# Side-chain substitutions in a minibinder against a CARD domain-containing protein

The surface covered by the binder was largely helical, with an acidic stretch on one side, loops in the middle, and a proline and tyrosine patch on the other. It belonged to a CARD domain-containing protein from Clupeocephala, and the 76-residue minibinder met it with its second and third helices.

Target sequence: SSVVPGQRQSDKGHFVDRNRKELIDRVSNVVPILDHLLQEKVLKDEQYDDAMAERTAQTKMRFLFSGPLKSAGVRGKDVLLSALKEYEPYLIEDLEEKEG

Starting binder: MIEEVKKMSKKEKKKLAKKMEKKQQKTEELYVKALRKFRKREKKGKATEEDVFEYKRTKEIHNATYLFYYAILRLI

Computed backbone of the complex, before any changes:
Amino acid sequence: SSVVPGQRQSDKGHFVDRNRKELIDRVSNVVPILDHLLQEKVLKDEQYDDAMAERTAQTKMRFLFSGPLKSAGVRGKDVLLSALKEYEPYLIEDLEEKEG
Amino acid sequence: MIEEVKKMSKKEKKKLAKKMEKKQQKTEELYVKALRKFRKREKKGKATEEDVFEYKRTKEIHNATYLFYYAILRLI
């Protein structure tokens, strides 16, 4: 069977992992992204509250990468990418163009 | 609306962007406030239809304001 490269964490890395630094540095519309991750159960209540307690968008994003996304696996990263496409469409367009 | 912005001078676009930066910061504050109220009440089983409406309304307003602000920045 075929495996999409972004679905195997150990082989090629997920889009969000490949762009971790850019996402931490450039995502500013972070609150609705966290909201979405909670609704989709990627974040537990405590994780959501901890992320929201971070003072800046950069530290909120860094918190996600430091633990919750690792625990959530490929599914959680897919959900994050979907939220990014909705709430940061210009950033995602730019990052996709740079890879293409 | 964005088509009207394209016709503006660079100076006018920068002035609008500065105004919209402040506006999207304000809409974020209102969204976060409504979101926190909704979550607190939801955890207690006491969220009302009005709480849900305000949370969703403020979220939509903020996200539209945010995207318009960044659309302007891309035109400068």

All structures and binding changes described here came from computation, and none was measured in the lab. Each mutant was made from, and compared with, the best design up to that point, called the baseline.

## Gln24 to Phe

Changing Gln24 to Phe produced tighter predicted binding. In the binder's second helix, the glutamine had made no lasting contact, whereas the phenylalanine ring lay against the target's Ser28. Binder residues Glu28, Val32 and Leu35 also gained packing on the target's Val31, Met52 and Asp35, respectively. The added packing plausibly outweighed the loss of binder Lys43's salt bridge to target Asp49 and binder Lys59's packing on target Pro32. This mutant became the baseline.

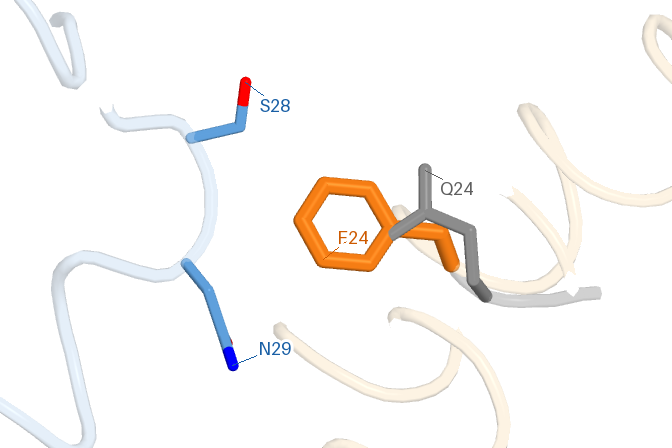
Gln24 to Phe, with the old side chain in gray, the new one in orange, and the target's Ser28 and Asn29 in blue. Here and below, any dashes link polar atoms that lie close in one sampled model; the text counts only contacts that most of the models share.

## Lys43 to Glu and Asn63 to Asp

This variant was predicted to bind far less tightly than the baseline, and it could not be placed reliably on the target. Binder Lys43 had only grazed target Asp45, while binder Asn63, in the third helix, had hydrogen-bonded to target Asn29 and packed on Tyr87. Both substitutions added negative charge facing an acidic surface, so repulsion was a reasonable suspect.

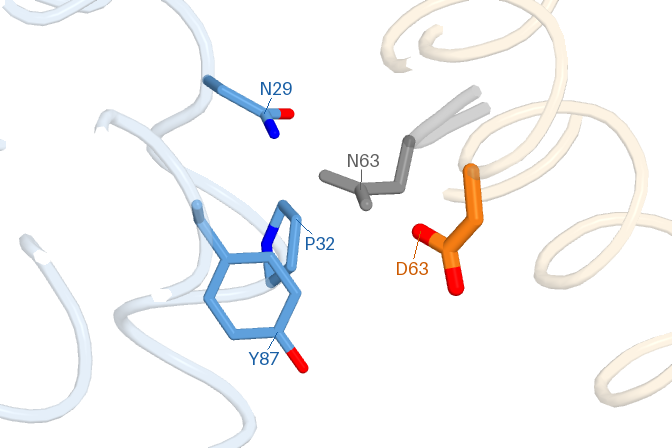
Asn63 to Asp, with the target's Asn29, Pro32 and Tyr87.

## Leu35 to Val and Ala71 to Ser

Together, Leu35 to Val and Ala71 to Ser appeared in the model to disfavor binding. The binder's leucine had packed on target Asp35, but the shorter valine merely brushed target Tyr48. Binder position 71 stayed in marginal contact with target Tyr90. Lost reach at position 35 was the visible change, although the serine may also have contributed.

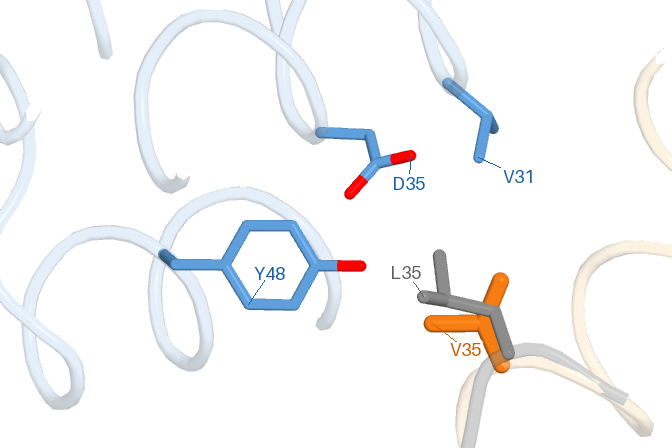
Leu35 to Val, with the target's Val31, Asp35 and Tyr48.

## Leu35 to His and Leu67 to Glu

According to the prediction, this pair made the binder much worse at holding the target. The histidine kept the leucine's packing on target Asp35, added packing on Tyr48 and hydrogen-bonded to both. However, the glutamate gave up binder Leu67's contact with target Pro89, a nonpolar ring poorly suited to a charged partner. Binder Tyr55 also lost its hold on the target's Asp35 and Gln39. New hydrogen bonds in one place evidently did not repay losses elsewhere.

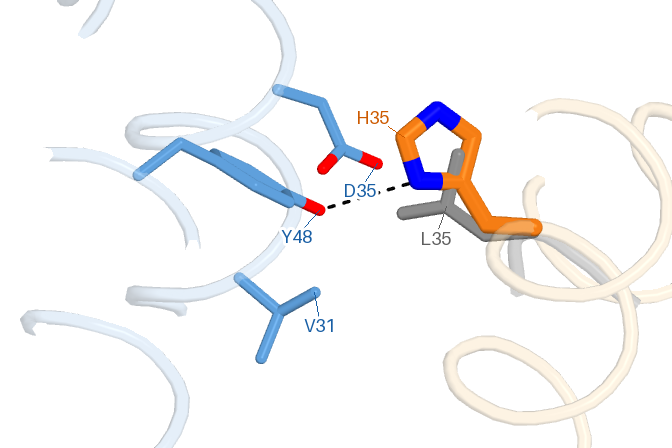
Leu35 to His, with the target's Val31, Asp35 and Tyr48.

## Phe24 to Asn and Lys59 to Glu

Phe24 to Asn with Lys59 to Glu gave much weaker computed binding. The asparagine did not keep the ring's contact with target Ser28. In the binder's third helix, Lys59 had formed a salt bridge with target Asp35 and both packed on and hydrogen-bonded to Tyr87; the glutamate retained only the hydrogen bond. Binder Tyr31 also lost its hydrogen bond to target Asp35. Reversing the charge beside that aspartate was probably costly, though the two substitutions could not be judged separately.

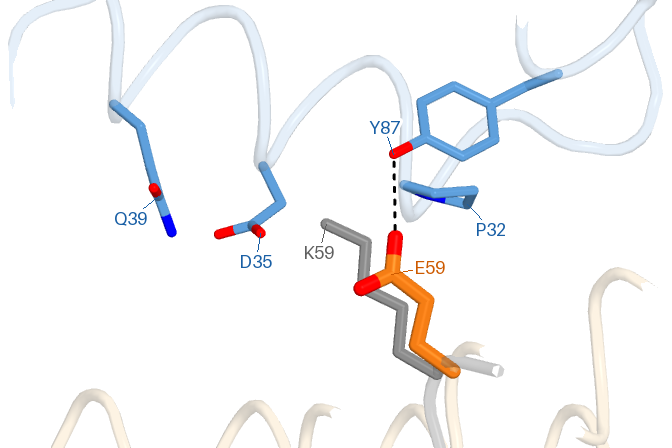
Lys59 to Glu, with the target's Pro32, Asp35, Gln39 and Tyr87.

## Arg39 to Met and Asn63 to Leu

The mutant carrying both substitutions was expected to bind far less tightly than the baseline. Methionine preserved binder Arg39's packing on the target's Leu38 and Tyr48, but not its salt bridges to Asp45 and Asp49. Leucine likewise preserved binder Asn63's packing on target Tyr87, but not its hydrogen bond to Asn29. The result suggested that packing could not stand in for polar pairing at one or both positions.

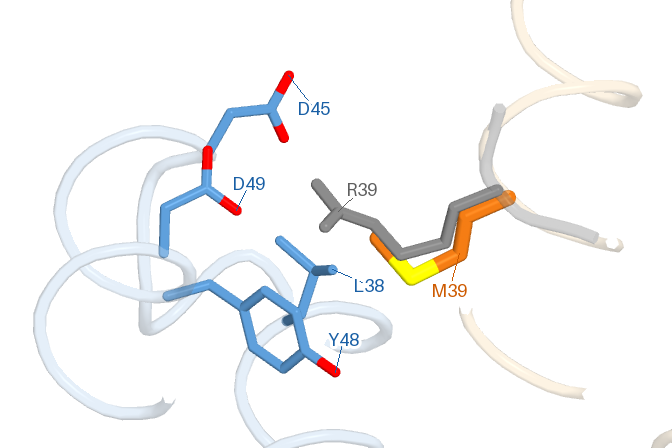
Arg39 to Met, with the target's Leu38, Asp45, Tyr48 and Asp49.

## Tyr66 to His

Taken on its own, Tyr66 to His strongly disfavored binding in the model. The tyrosine, in the binder's third helix, had lain across the target's loop residues Ser28, Asn29 and Glu88 and hydrogen-bonded to Glu88. Histidine hydrogen-bonded to both Ser28 and Glu88 but packed only on Asn29. A smaller, more polar ring apparently covered these loops less well.

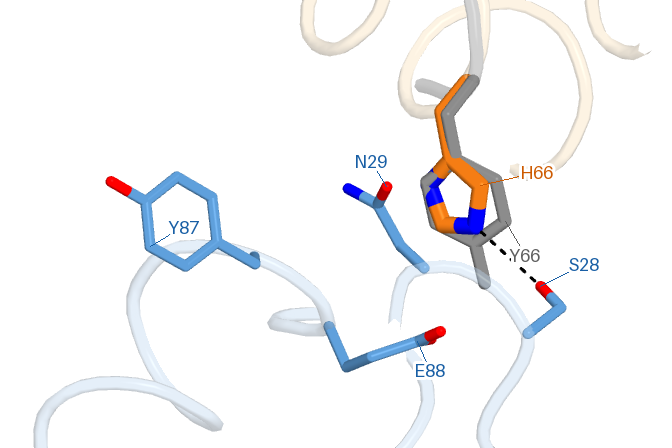
Tyr66 to His, with the target's Ser28, Asn29, Tyr87 and Glu88.

## Tyr66 to Gln and Arg74 to Phe

These substitutions were predicted to leave the binder much worse at holding the target. Glutamine behaved as histidine had, hydrogen-bonding to the target's Ser28 and Glu88 while losing the tyrosine's packing on them. Near the binder's C-terminus, Arg74 had rested on target Tyr90, but phenylalanine found no consistent partner. Placing an aromatic residue near another thus did not guarantee stacking.

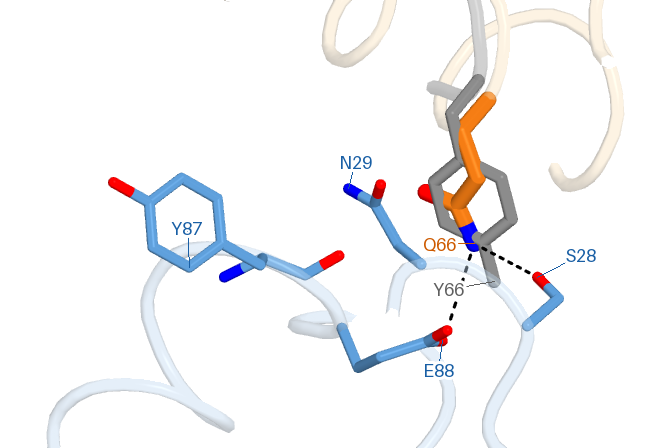
Tyr66 to Gln, with the target's Ser28, Asn29, Tyr87 and Glu88.

## Glu28 to Ala and Tyr31 to Gln

The computed result of Glu28 to Ala with Tyr31 to Gln was far weaker binding, with no trustworthy bound arrangement. Both second-helix residues had packed on target Val31, and the tyrosine had also packed on target Pro32 and hydrogen-bonded to Asp35. Shrinking both side chains probably removed too much cover from this nonpolar patch.

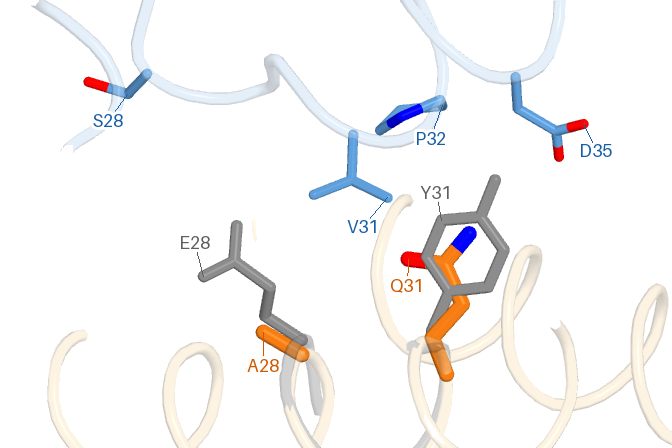
Tyr31 to Gln and Glu28 to Ala, laid onto the earlier design's pose, with the target's Ser28, Val31, Pro32 and Asp35.

## Tyr66 to Phe

The Tyr66 to Phe variant was predicted to bind about as tightly as the baseline, which stayed in place. Without the hydroxyl, the hydrogen bond to target Glu88 disappeared, as did packing on Ser28, but the ring still lay on Asn29 and Glu88. Set beside the histidine mutant, this suggested that a six-membered ring packed on Glu88 mattered more than hydrogen bonding.

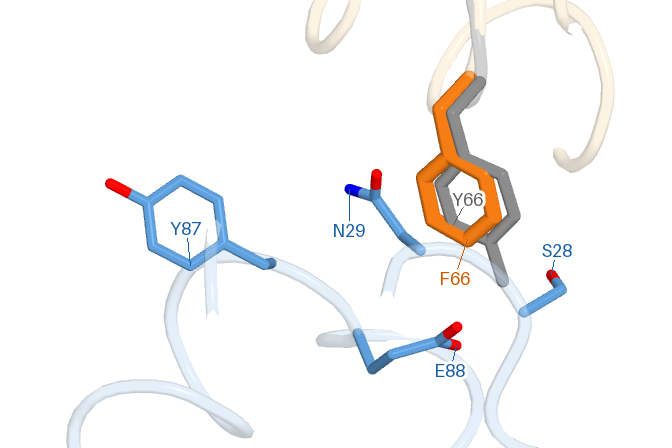
Tyr66 to Phe, with the target's Ser28, Asn29, Tyr87 and Glu88.

## Tyr55 to Phe

By itself, Tyr55 to Phe appeared in the prediction to disfavor binding. This third-helix tyrosine had hydrogen-bonded to the target's Asp35 and Gln39 and packed on Asp35; phenylalanine kept only a faint contact with Asp35. Binder Tyr31 lost its hydrogen bond to that aspartate too, and a new salt bridge from binder Arg74 to target Asp94 did not compensate. Here, unlike at position 66, the hydroxyl seemed to matter.

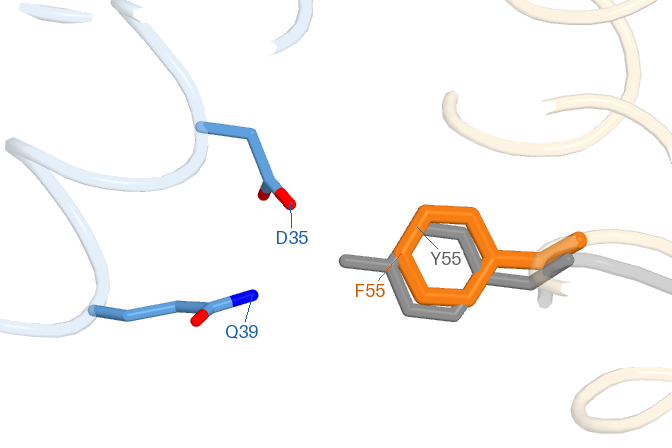
Tyr55 to Phe, with the target's Asp35 and Gln39.

## Lys59 to His and Arg74 to Ala

According to the model, this pair made the binder far worse at holding the target. Histidine maintained the lysine's contacts with target Tyr87 but not the salt bridge to Asp35, as might be expected of a shorter, mostly neutral side chain. Alanine lost the arginine's contact with target Tyr90. Binder Asn63's hydrogen bond to target Asn29 and some second-helix packing also vanished, so the damage had several possible sources.

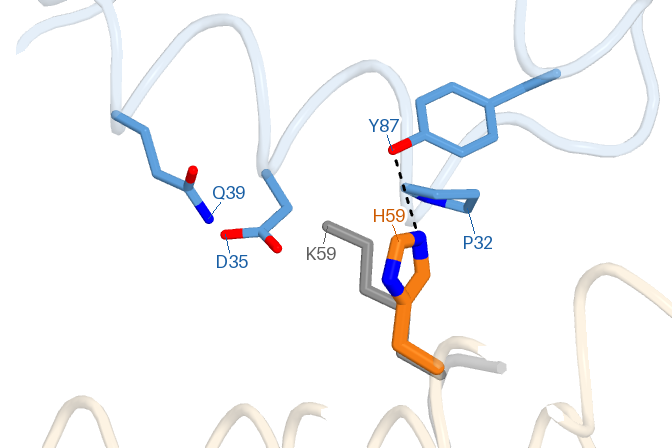
Lys59 to His, with the target's Pro32, Asp35, Gln39 and Tyr87.

## Asn63 to Asp

Asn63 to Asp alone produced much weaker predicted binding. Aspartate has nearly the shape of asparagine and still packed on target Tyr87, but the hydrogen bond to Asn29 was gone. Binder Lys59 also lost its salt bridge to target Asp35. Replacing an amide donor with a negative charge seemed to unsettle the local polar network, and might have sufficed to explain the earlier result with Lys43 to Glu.

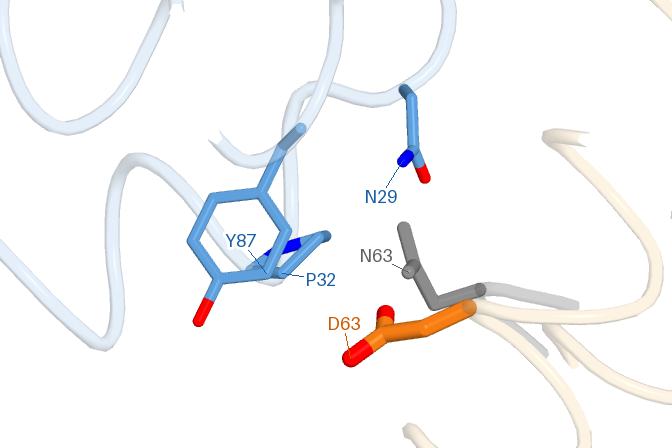
Asn63 to Asp, with the target's Asn29, Pro32 and Tyr87.

## Tyr55 to Phe and Tyr66 to Leu

This mutant was computed to bind far less tightly than the baseline, and its position on the target was uncertain. The tyrosines had engaged the target's Asp35 and Gln39 on one side and its Ser28, Asn29 and Glu88 on the other. Since Tyr55 to Phe alone had cost less, losing the ring at binder position 66 probably added to the harm.

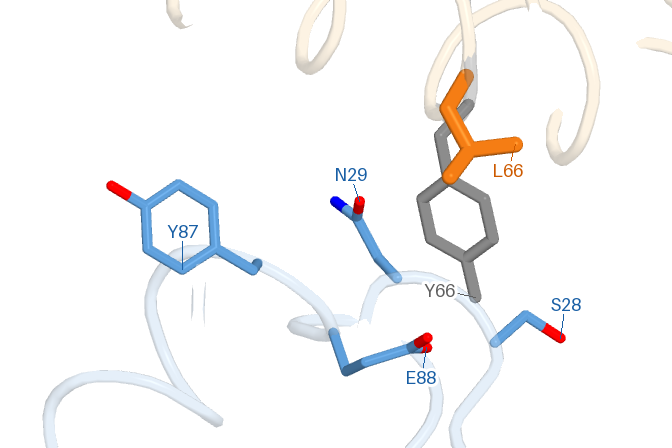
Tyr66 to Leu, with the target's Ser28, Asn29, Tyr87 and Glu88.

## Lys59 to Val

On its own, Lys59 to Val strongly disfavored modelled binding. The lysine's contacts with the target's Asp35 and Tyr87 disappeared, the binder shifted, and valine only skimmed target Arg62. Binder Glu28 and Val32 lost their packing on the target's Val31 and Met52. Together with the glutamate and histidine mutants, this pointed to a need for a long, positively charged side chain here.

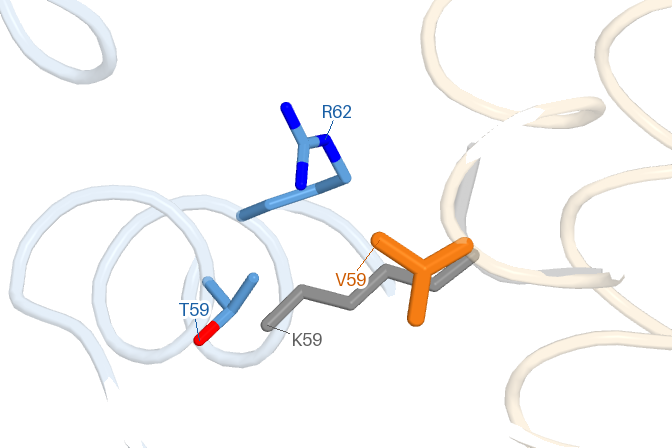
Lys59 to Val, with the old binder laid onto the new pose and the target's Thr59 and Arg62 drawn.

## His62 to Asn and Ala71 to Gly

The prediction was that His62 to Asn with Ala71 to Gly made the binder better at holding the target. In the binder's third helix, the histidine's hydrogen bond to target Asn29 gave way to a slight touch from asparagine, while glycine, like alanine, scarcely met target Tyr90. The contacts did not explain the gain, and neither substitution was tested alone. Both were carried into the new baseline.

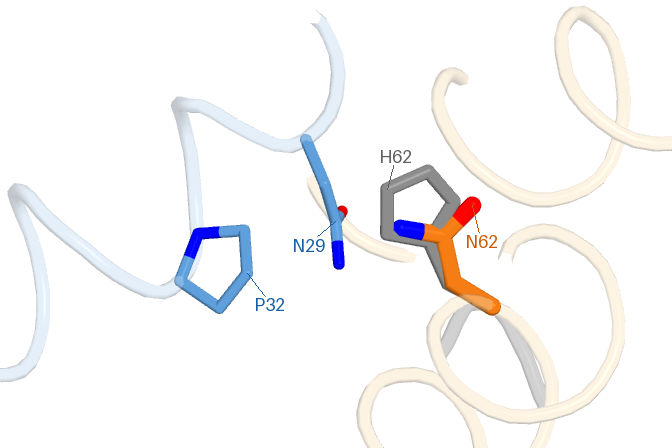
His62 to Asn, with the target's Asn29 and Pro32.

## Leu35 to Phe and Tyr66 to His

Leu35 to Phe with Tyr66 to His gave far weaker predicted binding than the new baseline. Phenylalanine extended the leucine's packing from target Asp35 to Leu38 and Tyr48. Histidine again hydrogen-bonded to the target's Ser28 and Glu88 while losing packing on them. Its earlier showing made it the likelier cause, leaving the value of phenylalanine at binder position 35 unresolved.

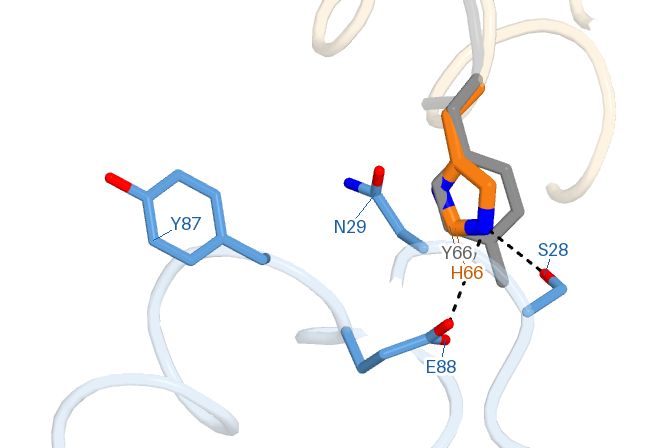
Tyr66 to His, with the target's Ser28, Asn29, Tyr87 and Glu88.

## The final design and the target's preferences

The best design carried Gln24 to Phe, His62 to Asn and Ala71 to Gly. It was predicted to bind better than the starting binder, with a confidently modelled interface, although Phe24 was no longer among its steady contacts.

Final binder: MIEEVKKMSKKEKKKLAKKMEKKFQKTEELYVKALRKFRKREKKGKATEEDVFEYKRTKEINNATYLFYYGILRLI

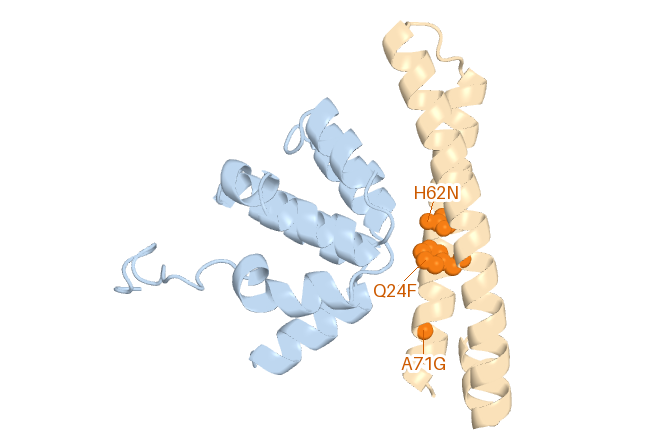
The whole final complex, with the target in pale blue, the binder in pale orange, and side chains that differ from the start as orange spheres.

The predictions favored a binder that surrounded target Asp35 with complementary groups: a long cation at Lys59, a hydroxyl at Tyr55 and, less directly tested, another at Tyr31. At the central loops, they favored a neutral amide at binder position 63, facing target Asn29, and tyrosine or phenylalanine at position 66, lying on target Glu88.

Evidence from paired substitutions was less certain. It supported keeping binder Arg39 against the target's Asp45 and Asp49, bulk at binder positions 28 and 31 over target Val31, Leu35 against target Asp35, Leu67 on target Pro89, and Arg74 on target Tyr90, close to Glu93 and Asp94. Phenylalanine at binder position 24 was favored, as were smaller residues at 62 and 71 in combination.

The predictions argued against adding negative charge opposite this acidic surface, removing the binder's salt-bridging side chains, and trading aromatic packing at position 66 for extra hydrogen bonds.